The binder covered a patch of loops and a short helical stretch on the TfuA-like core domain-containing protein from Methanobacteriales, a surface mixing prolines, leucines and aromatic rings with polar groups.

Target sequence: MHSRKIIIFTGPSLSHSDASDILRADYRPPVRRGDVHEALSDKPDIIGIIDGVFHQSPAVGHREIIEALRMGVTVVGGASMGALRASELYDLGMVGVGRIFRAYLNGDLESDDDVAVAFNPETLEALSDSLVSIHFNFERALESGIIGEDDFRELMKIAKNLFYPLRNYQRILHDAEIPENRKASLMSFLESEGRDIKREDAIEVIKYIKGLLSSDDQDHGCETHGS

Starting minibinder, 79 residues: QTEEEKFYFFTGYFAEYAQYLRAHGIEPEPDEATDVIFENLGGLAGSEETAERLKKRLKEYVAEKGVQEVIRLYLASLQ

Structure prediction before any mutation:
Amino acid sequence: MHSRKIIIFTGPSLSHSDASDILRADYRPPVRRGDVHEALSDKPDIIGIIDGVFHQSPAVGHREIIEALRMGVTVVGGASMGALRASELYDLGMVGVGRIFRAYLNGDLESDDDVAVAFNPETLEALSDSLVSIHFNFERALESGIIGEDDFRELMKIAKNLFYPLRNYQRILHDAEIPENRKASLMSFLESEGRDIKREDAIEVIKYIKGLLSSDDQDHGCETHGS
Amino acid sequence: QTEEEKFYFFTGYFAEYAQYLRAHGIEPEPDEATDVIFENLGGLAGSEETAERLKKRLKEYVAEKGVQEVIRLYLASLQ
Repeated sequence: MHSRKIIIFTGPSLSHSDASDILRADYRPPVRRGDVHEALSDKPDIIGIIDGVFHQSPAVGHREIIEALRMGVTVVGGASMGALRASELYDLGMVGVGRIFRAYLNGDLESDDDVAVAFNPETLEALSDSLVSIHFNFERALESGIIGEDDFRELMKIAKNLFYPLRNYQRILHDAEIPENRKASLMSFLESEGRDIKREDAIEVIKYIKGLLSSDDQDHGCETHGS
Repeated sequence: QTEEEKFYFFTGYFAEYAQYLRAHGIEPEPDEATDVIFENLGGLAGSEETAERLKKRLKEYVAEKGVQEVIRLYLASLQ
């Protein structure tokens, strides 16, 4: 069986188990500085970057990603650290995928705090909600008429001012000075229609990489039309 | 992950939270800040018993070193 060597760094955005149900690959914990460089010794064809460590250890460096690109490795990013790095290295050939990547690329997002979450280093499970998903879901609640503009601004101010490992919807709503019936309506909306856009984008990264394997088997074109 | 490695993760969260509080004009009260960290992130310890040991250890560590030195040691570890 011919196989491509695919290394993908993910954790809190999409579990290794869920990712492997879509695509067989070498799944590794969230990327740290030096991890891409070390991964090159395994001679990968494709490196996927979804999650990375922004705090408590040095973040993955631009130089090591550029090194991979120069060696002909296809590097695909999205969802979290990968989205930010792809937006910064798009012009140098890094592939970016998803809503969050596009938001960084067009300047709607600029801070690594927007995607930061706490996670359990043993299980890689997310322990907090990301600001980007919170913002997206509160926007949807505003558009649906569940909350007004004043509510939206208050909720976002509270969310932005929380230390990122402590961000979650329950804490934000507890701290908000919004009528209890409106809080209940908002929580119901979040439970039934809330979206985890980091997870959605992470899945899109996995699907994009999977699509490359089909396309690459028949020709060597870099353009994907398989959407 | 060893209990010692878990302890270092919790000192990191404490240092970041302490810096966050100061950036918002709040001087960290060490025991209260430690309680907040474990109330929200204690699951990282793996068990309630381990969480209580690590929380006690962190309170003692901060009491011994002081908030500023804990922050300094954390920042140095990121080099």

Every structure and every effect on binding described here was computed, not measured. Each mutant was compared with the parent, meaning the best design up to that point. Residues belong to the binder unless marked as the target's.

The first swap, Y17→Q, replaced a helix 1 tyrosine that rested against target F163. In the predictions, this mutant looked like a step backward and was dropped. It could not be placed reliably on the target, perhaps because a flexible, polar amide was a poor substitute for a ring beside phenylalanine.

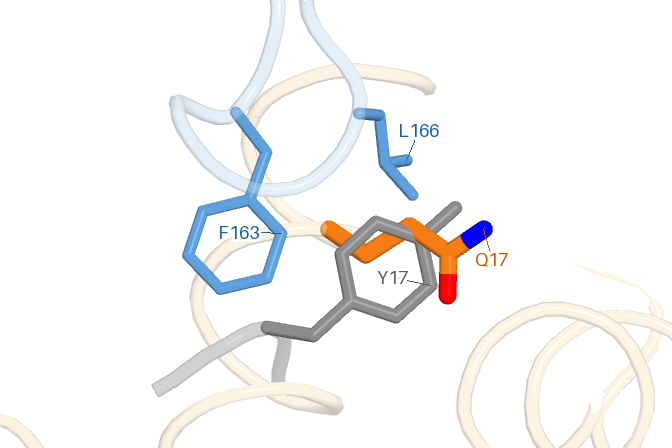
Y17→Q near target F163 and L166, with the old side chain gray, the new one orange and target residues blue. These views use one predicted model apiece and draw its polar contacts as dashes; the discussion ignores those that don't recur across predictions.

One helical turn earlier, Y13→Q changed a tyrosine that lay against target Q56, A118 and P165. The calculations indicated that this swap disfavored complex formation, so the parent stayed. No dependable bound structure emerged, but the broad ring had probably bridged these separate target segments better than glutamine could.

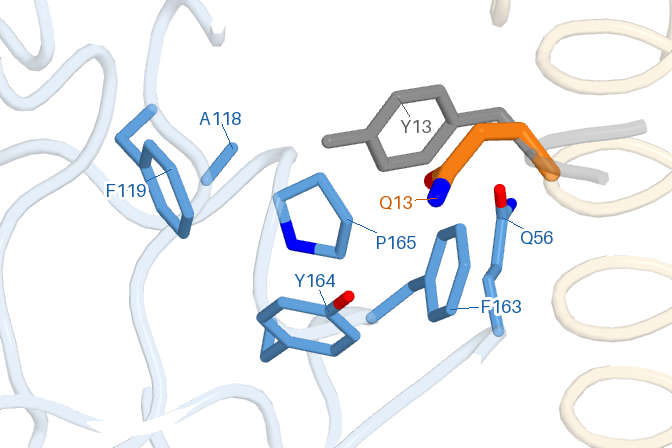
Y13→Q among target residues including Q56, A118 and P165.

Y20→I and I37→L came together. Y20, in helix 1, had contacted target N161, L162 and F163 and hydrogen-bonded to the N161 backbone, while I37 in helix 2 only grazed target F163. Binding was expected to decrease, and neither swap was kept. The mutant's placement was uncertain. Isoleucine's side chain could not have made the tyrosine's hydrogen bond, though the effects of the two swaps were not separated.

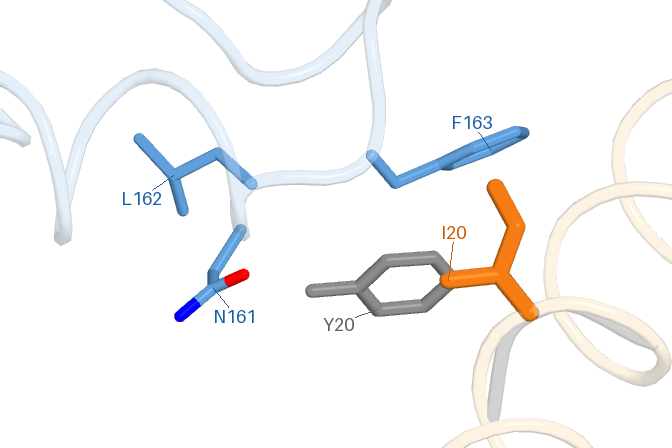
Y20→I, overlaid on the parent's pose, beside target N161, L162 and F163.

Y13→S with Y17→I replaced both the ring against target Q56, A118 and P165 and the ring against target F163. Predicted affinity fell, and the pair was set aside. There was no trustworthy pose to inspect, but the result agreed with the single swaps in suggesting that this face of helix 1 needed its aromatic surface.

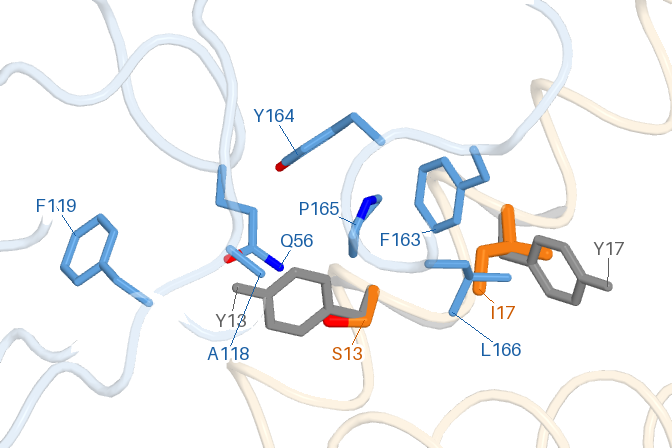
Y13→S and Y17→I with target residues including Q56, A118, F163 and P165.

Q1→M altered the N-terminal loop, where glutamine touched target P121 and E122 and made a backbone hydrogen bond to the latter. As modelled, the mutant looked like an improvement, and it became the parent. M1 retained the hydrogen bond and the contact with target P121, though it no longer packed against E122. A nonpolar side chain may have been a better partner for the proline ring.

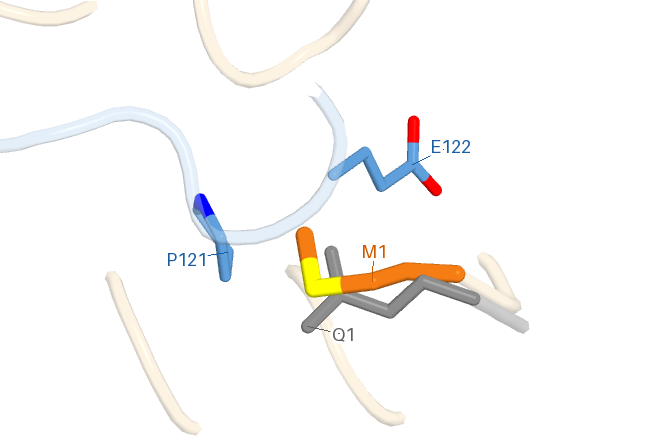
Q1→M beside target P121 and E122.

In helix 1, F9→I exchanged a phenylalanine that pressed against target Q56 and P121 and bonded to that glutamine through its backbone. The calculations indicated that the swap strongly favored complex formation, and it was carried forward. I9 kept only the hydrogen bond, so the contacts did not explain the gain. One possibility was that the bulky ring had crowded the interface.

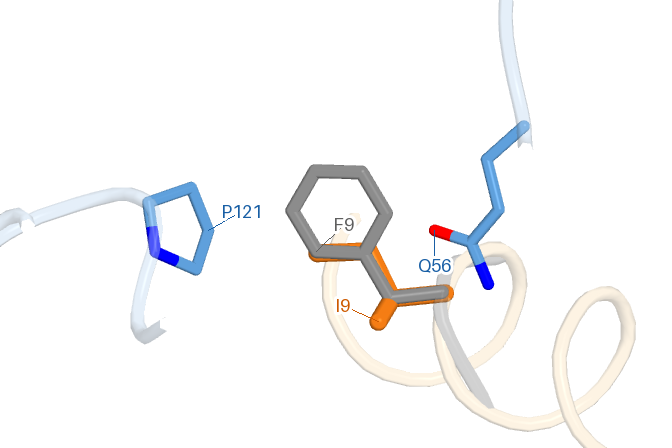
F9→I with target Q56 and P121.

Y20→H put a smaller ring in place of the tyrosine that lay along target N161, L162 and F163 and bonded to the N161 backbone. Binding was expected to increase, making this mutant the new parent. H20 hydrogen-bonded to the backbones of both target N161 and F163 while still touching L162 and F163. Nearby, binder H24 gained packing and a hydrogen bond with target N161, although binder E16 lost its bond to the target Q56 backbone. Histidine can donate at one ring nitrogen and accept at the other, which probably suited this exposed stretch of backbone.

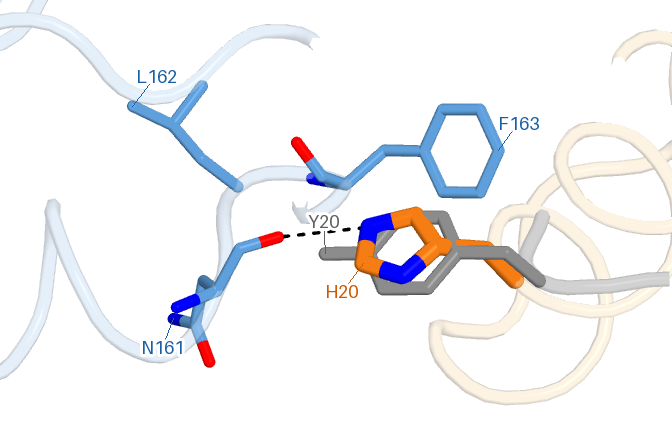
Y20→H alongside target N161, L162 and F163.

Y17→M substituted a flexible, nonpolar chain for the ring on target F163. Predicted affinity fell sharply, and tyrosine stayed. M17 still reached target F163, but the binder shifted its position, suggesting that the rigid ring had helped set how the helix sat.

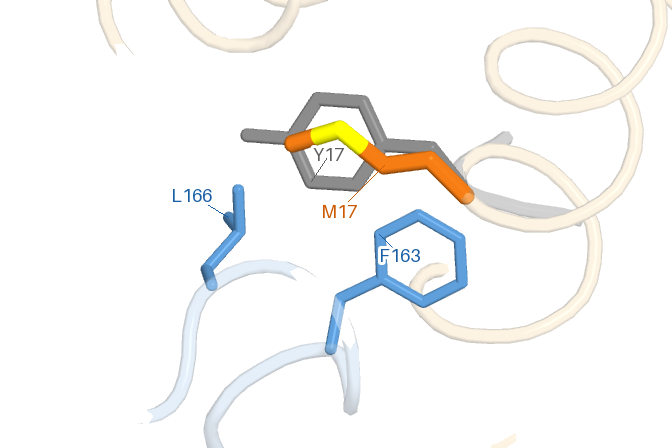
Y17→M near target F163 and L166.

Y17→A cut the same partner of target F163 down to a methyl group. In the predictions, this looked like a large step backward, and it was discarded. A17 remained in contact with target F163, but binder H20 lost its packing against target L162. Merely touching the phenylalanine was apparently not enough.

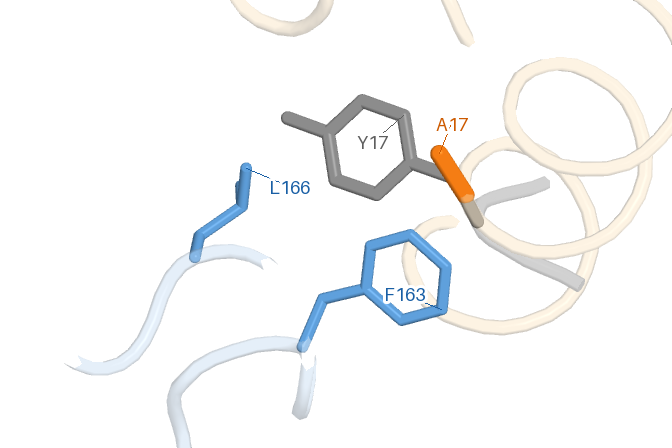
Y17→A near target F163 and L166.

In helix 2, V36→T introduced a hydroxyl where valine only brushed target L166. The calculations indicated that the swap was about neutral toward complex formation, so V36 was retained. The similarly shaped threonine made the same glancing contact, and the position was probably too peripheral for its polarity to matter much.

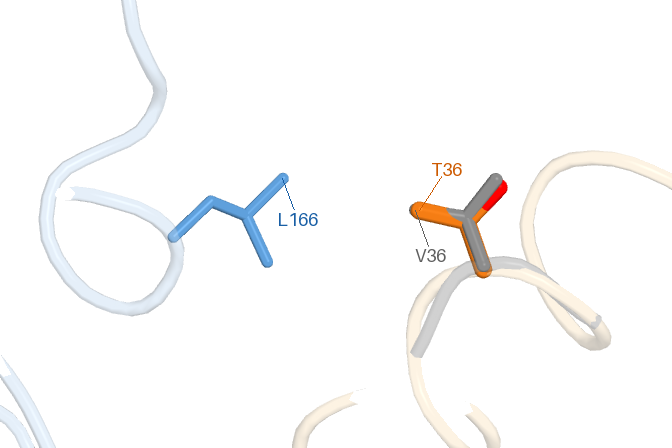
V36→T beside target L166.

Y13→T and L41→F, in helices 1 and 2, changed two residues that both leaned on target P165 in this parent. Binding was expected to decrease, and the parent was unchanged. T13 hydrogen-bonded to target Q56 and touched target F163, while F41 reached target P165 and L166. The new contacts may not have repaid the loss of the tyrosine ring, as the earlier Y13 mutants would suggest, but a cost from the larger F41 could not be excluded.

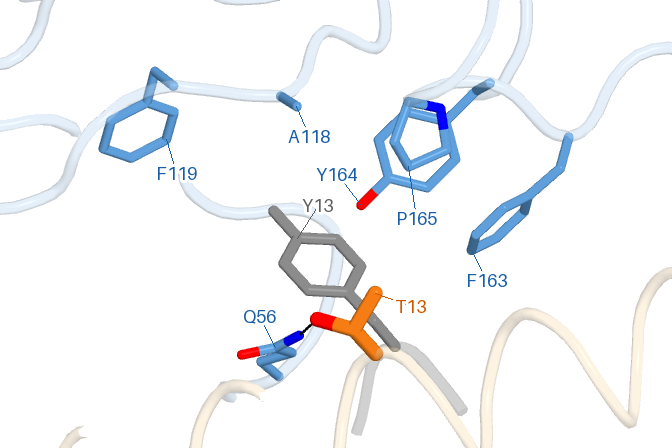
Y13→T among target residues including Q56, F163 and P165.

L44→I was paired with Y74→F. L44 in helix 2 had contacted target N120 and L127, and Y74 in helix 4 had rested on target Q56 and hydrogen-bonded to its backbone. Predicted affinity rose, and both swaps entered the parent. I44 now met target P121 and L127, while F74 stayed against target Q56 without the hydrogen bond. Elsewhere, K6 formed a salt bridge with target E122, I9 reached target P121 and Y13 regained target A118, although L78 lost touch with target Q56. A subtle resettling of the interface may have produced the gain, but neither swap could be credited alone.

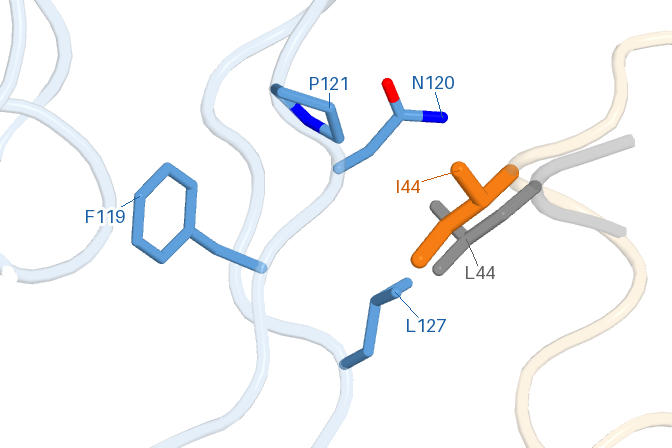
L44→I with target F119, N120, P121 and L127.

Y17→V placed a short, branched side chain where tyrosine now spanned target F163 and L166. As modelled, the mutant looked like a major setback and was not kept. No convincing complex was obtained. Valine probably lacked the reach to cover both residues, and its low helix propensity may have added to the cost.

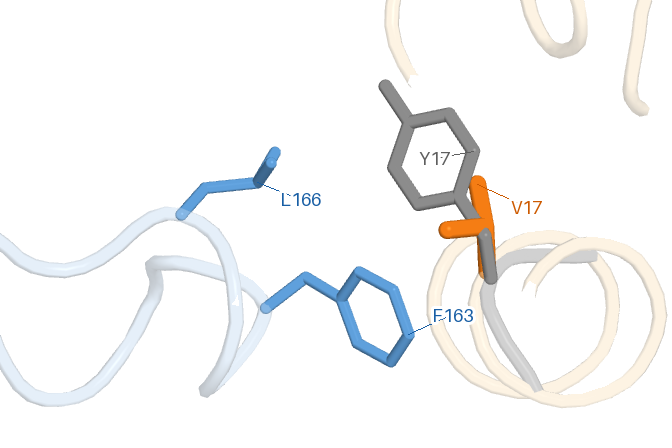
Y17→V, overlaid on the parent's pose, near target F163 and L166.

H20→F replaced the histidine that bonded to the target N161 and F163 backbones and nestled against target L162 and F163. The calculations indicated that this strongly disfavored complex formation, so histidine stayed. The binding geometry was unresolved, but because phenylalanine offers a ring without polar atoms, the result suggested that aromatic character alone was insufficient.

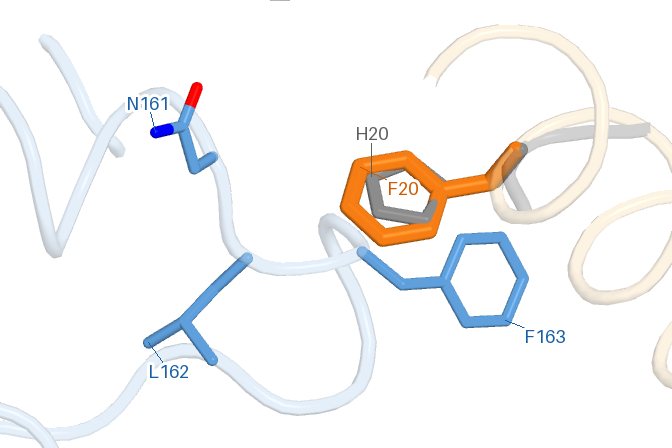
H20→F, overlaid on the parent's pose, beside target N161, L162 and F163.

H20→M exchanged the same backbone-bonding ring for a flexible thioether. Binding was expected to decrease greatly, and the parent again stood. This mutant also lacked a reliable pose. Methionine bonds poorly to backbone groups, which strengthened the inference that position 20 needed hydrogen bonding as well as packing.

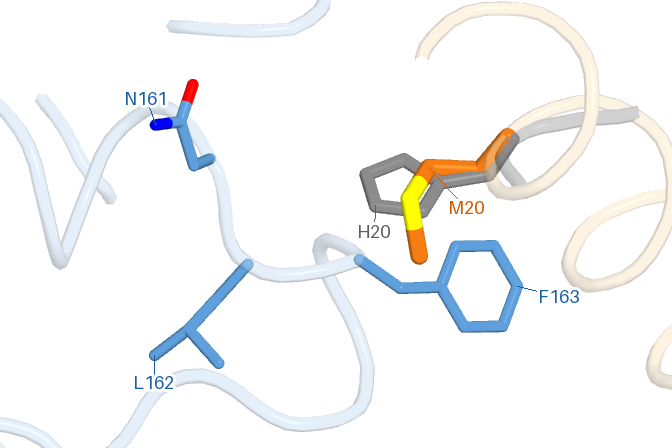
H20→M, overlaid on the parent's pose, beside target N161, L162 and F163.

F74→W enlarged the helix 4 ring lying on target Q56. Predicted affinity stayed roughly level, and F74 was retained. W74 kept that contact, while K6 lost its salt bridge to target E122 and E16 lost its packing against target Y164. The site seemed to have room for either ring, and those two interactions may have been dispensable or offset.

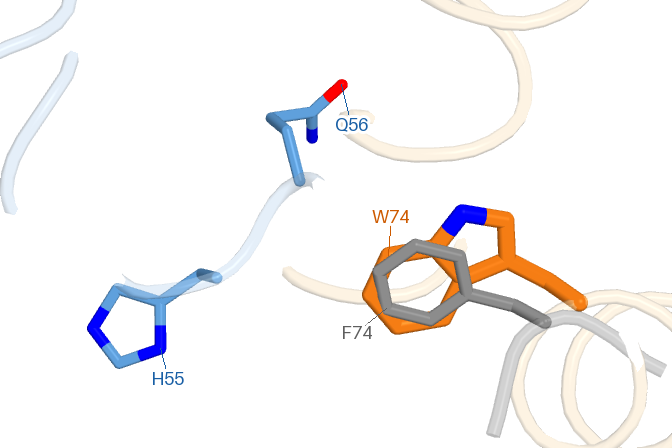
F74→W next to target H55 and Q56.

The best design carried Q1→M, F9→I, Y20→H, L44→I and Y74→F. It was predicted to bind far better than the start, with a confidently modelled interface.

Final sequence: MTEEEKFYIFTGYFAEYAQHLRAHGIEPEPDEATDVIFENLGGIAGSEETAERLKKRLKEYVAEKGVQEVIRLFLASLQ

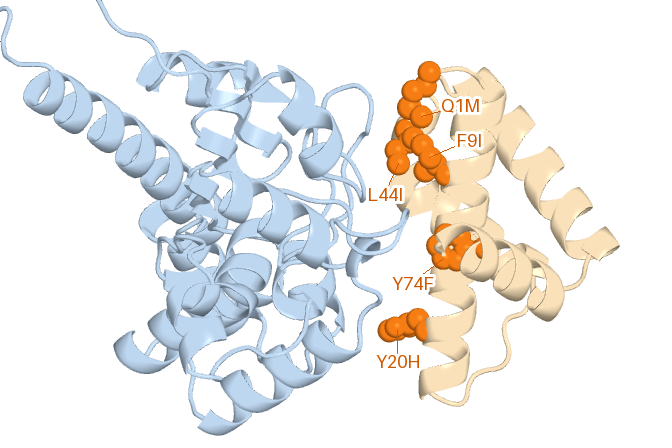
The whole final complex, with the target pale blue, the binder pale orange and side chains that differ from the start as orange spheres.

Overall, the predictions favored an interface carried by helix 1. They preferred tyrosine at position 13, across target Q56, A118 and P165, and at position 17, over target F163 and L166. At position 20, they favored a compact ring able to bond to the target backbone, with histidine ahead of tyrosine. Near target P121, isoleucine was much preferred to phenylalanine at position 9, and methionine ranked above glutamine at position 1. Binder E16 hydrogen-bonded to target Q56 and Y164, but was never varied.

Around that core, the favored design set aliphatic L41 and I44 against the target's P121, L127 and P165, and F74 against target Q56, with I44 and F74 supported only as a pair. Position 74 also tolerated tryptophan, and position 36 threonine. The predictions argued against restoring phenylalanine at position 9, trading the tyrosines at 13 or 17 for nonaromatic side chains, or placing a purely nonpolar residue at position 20.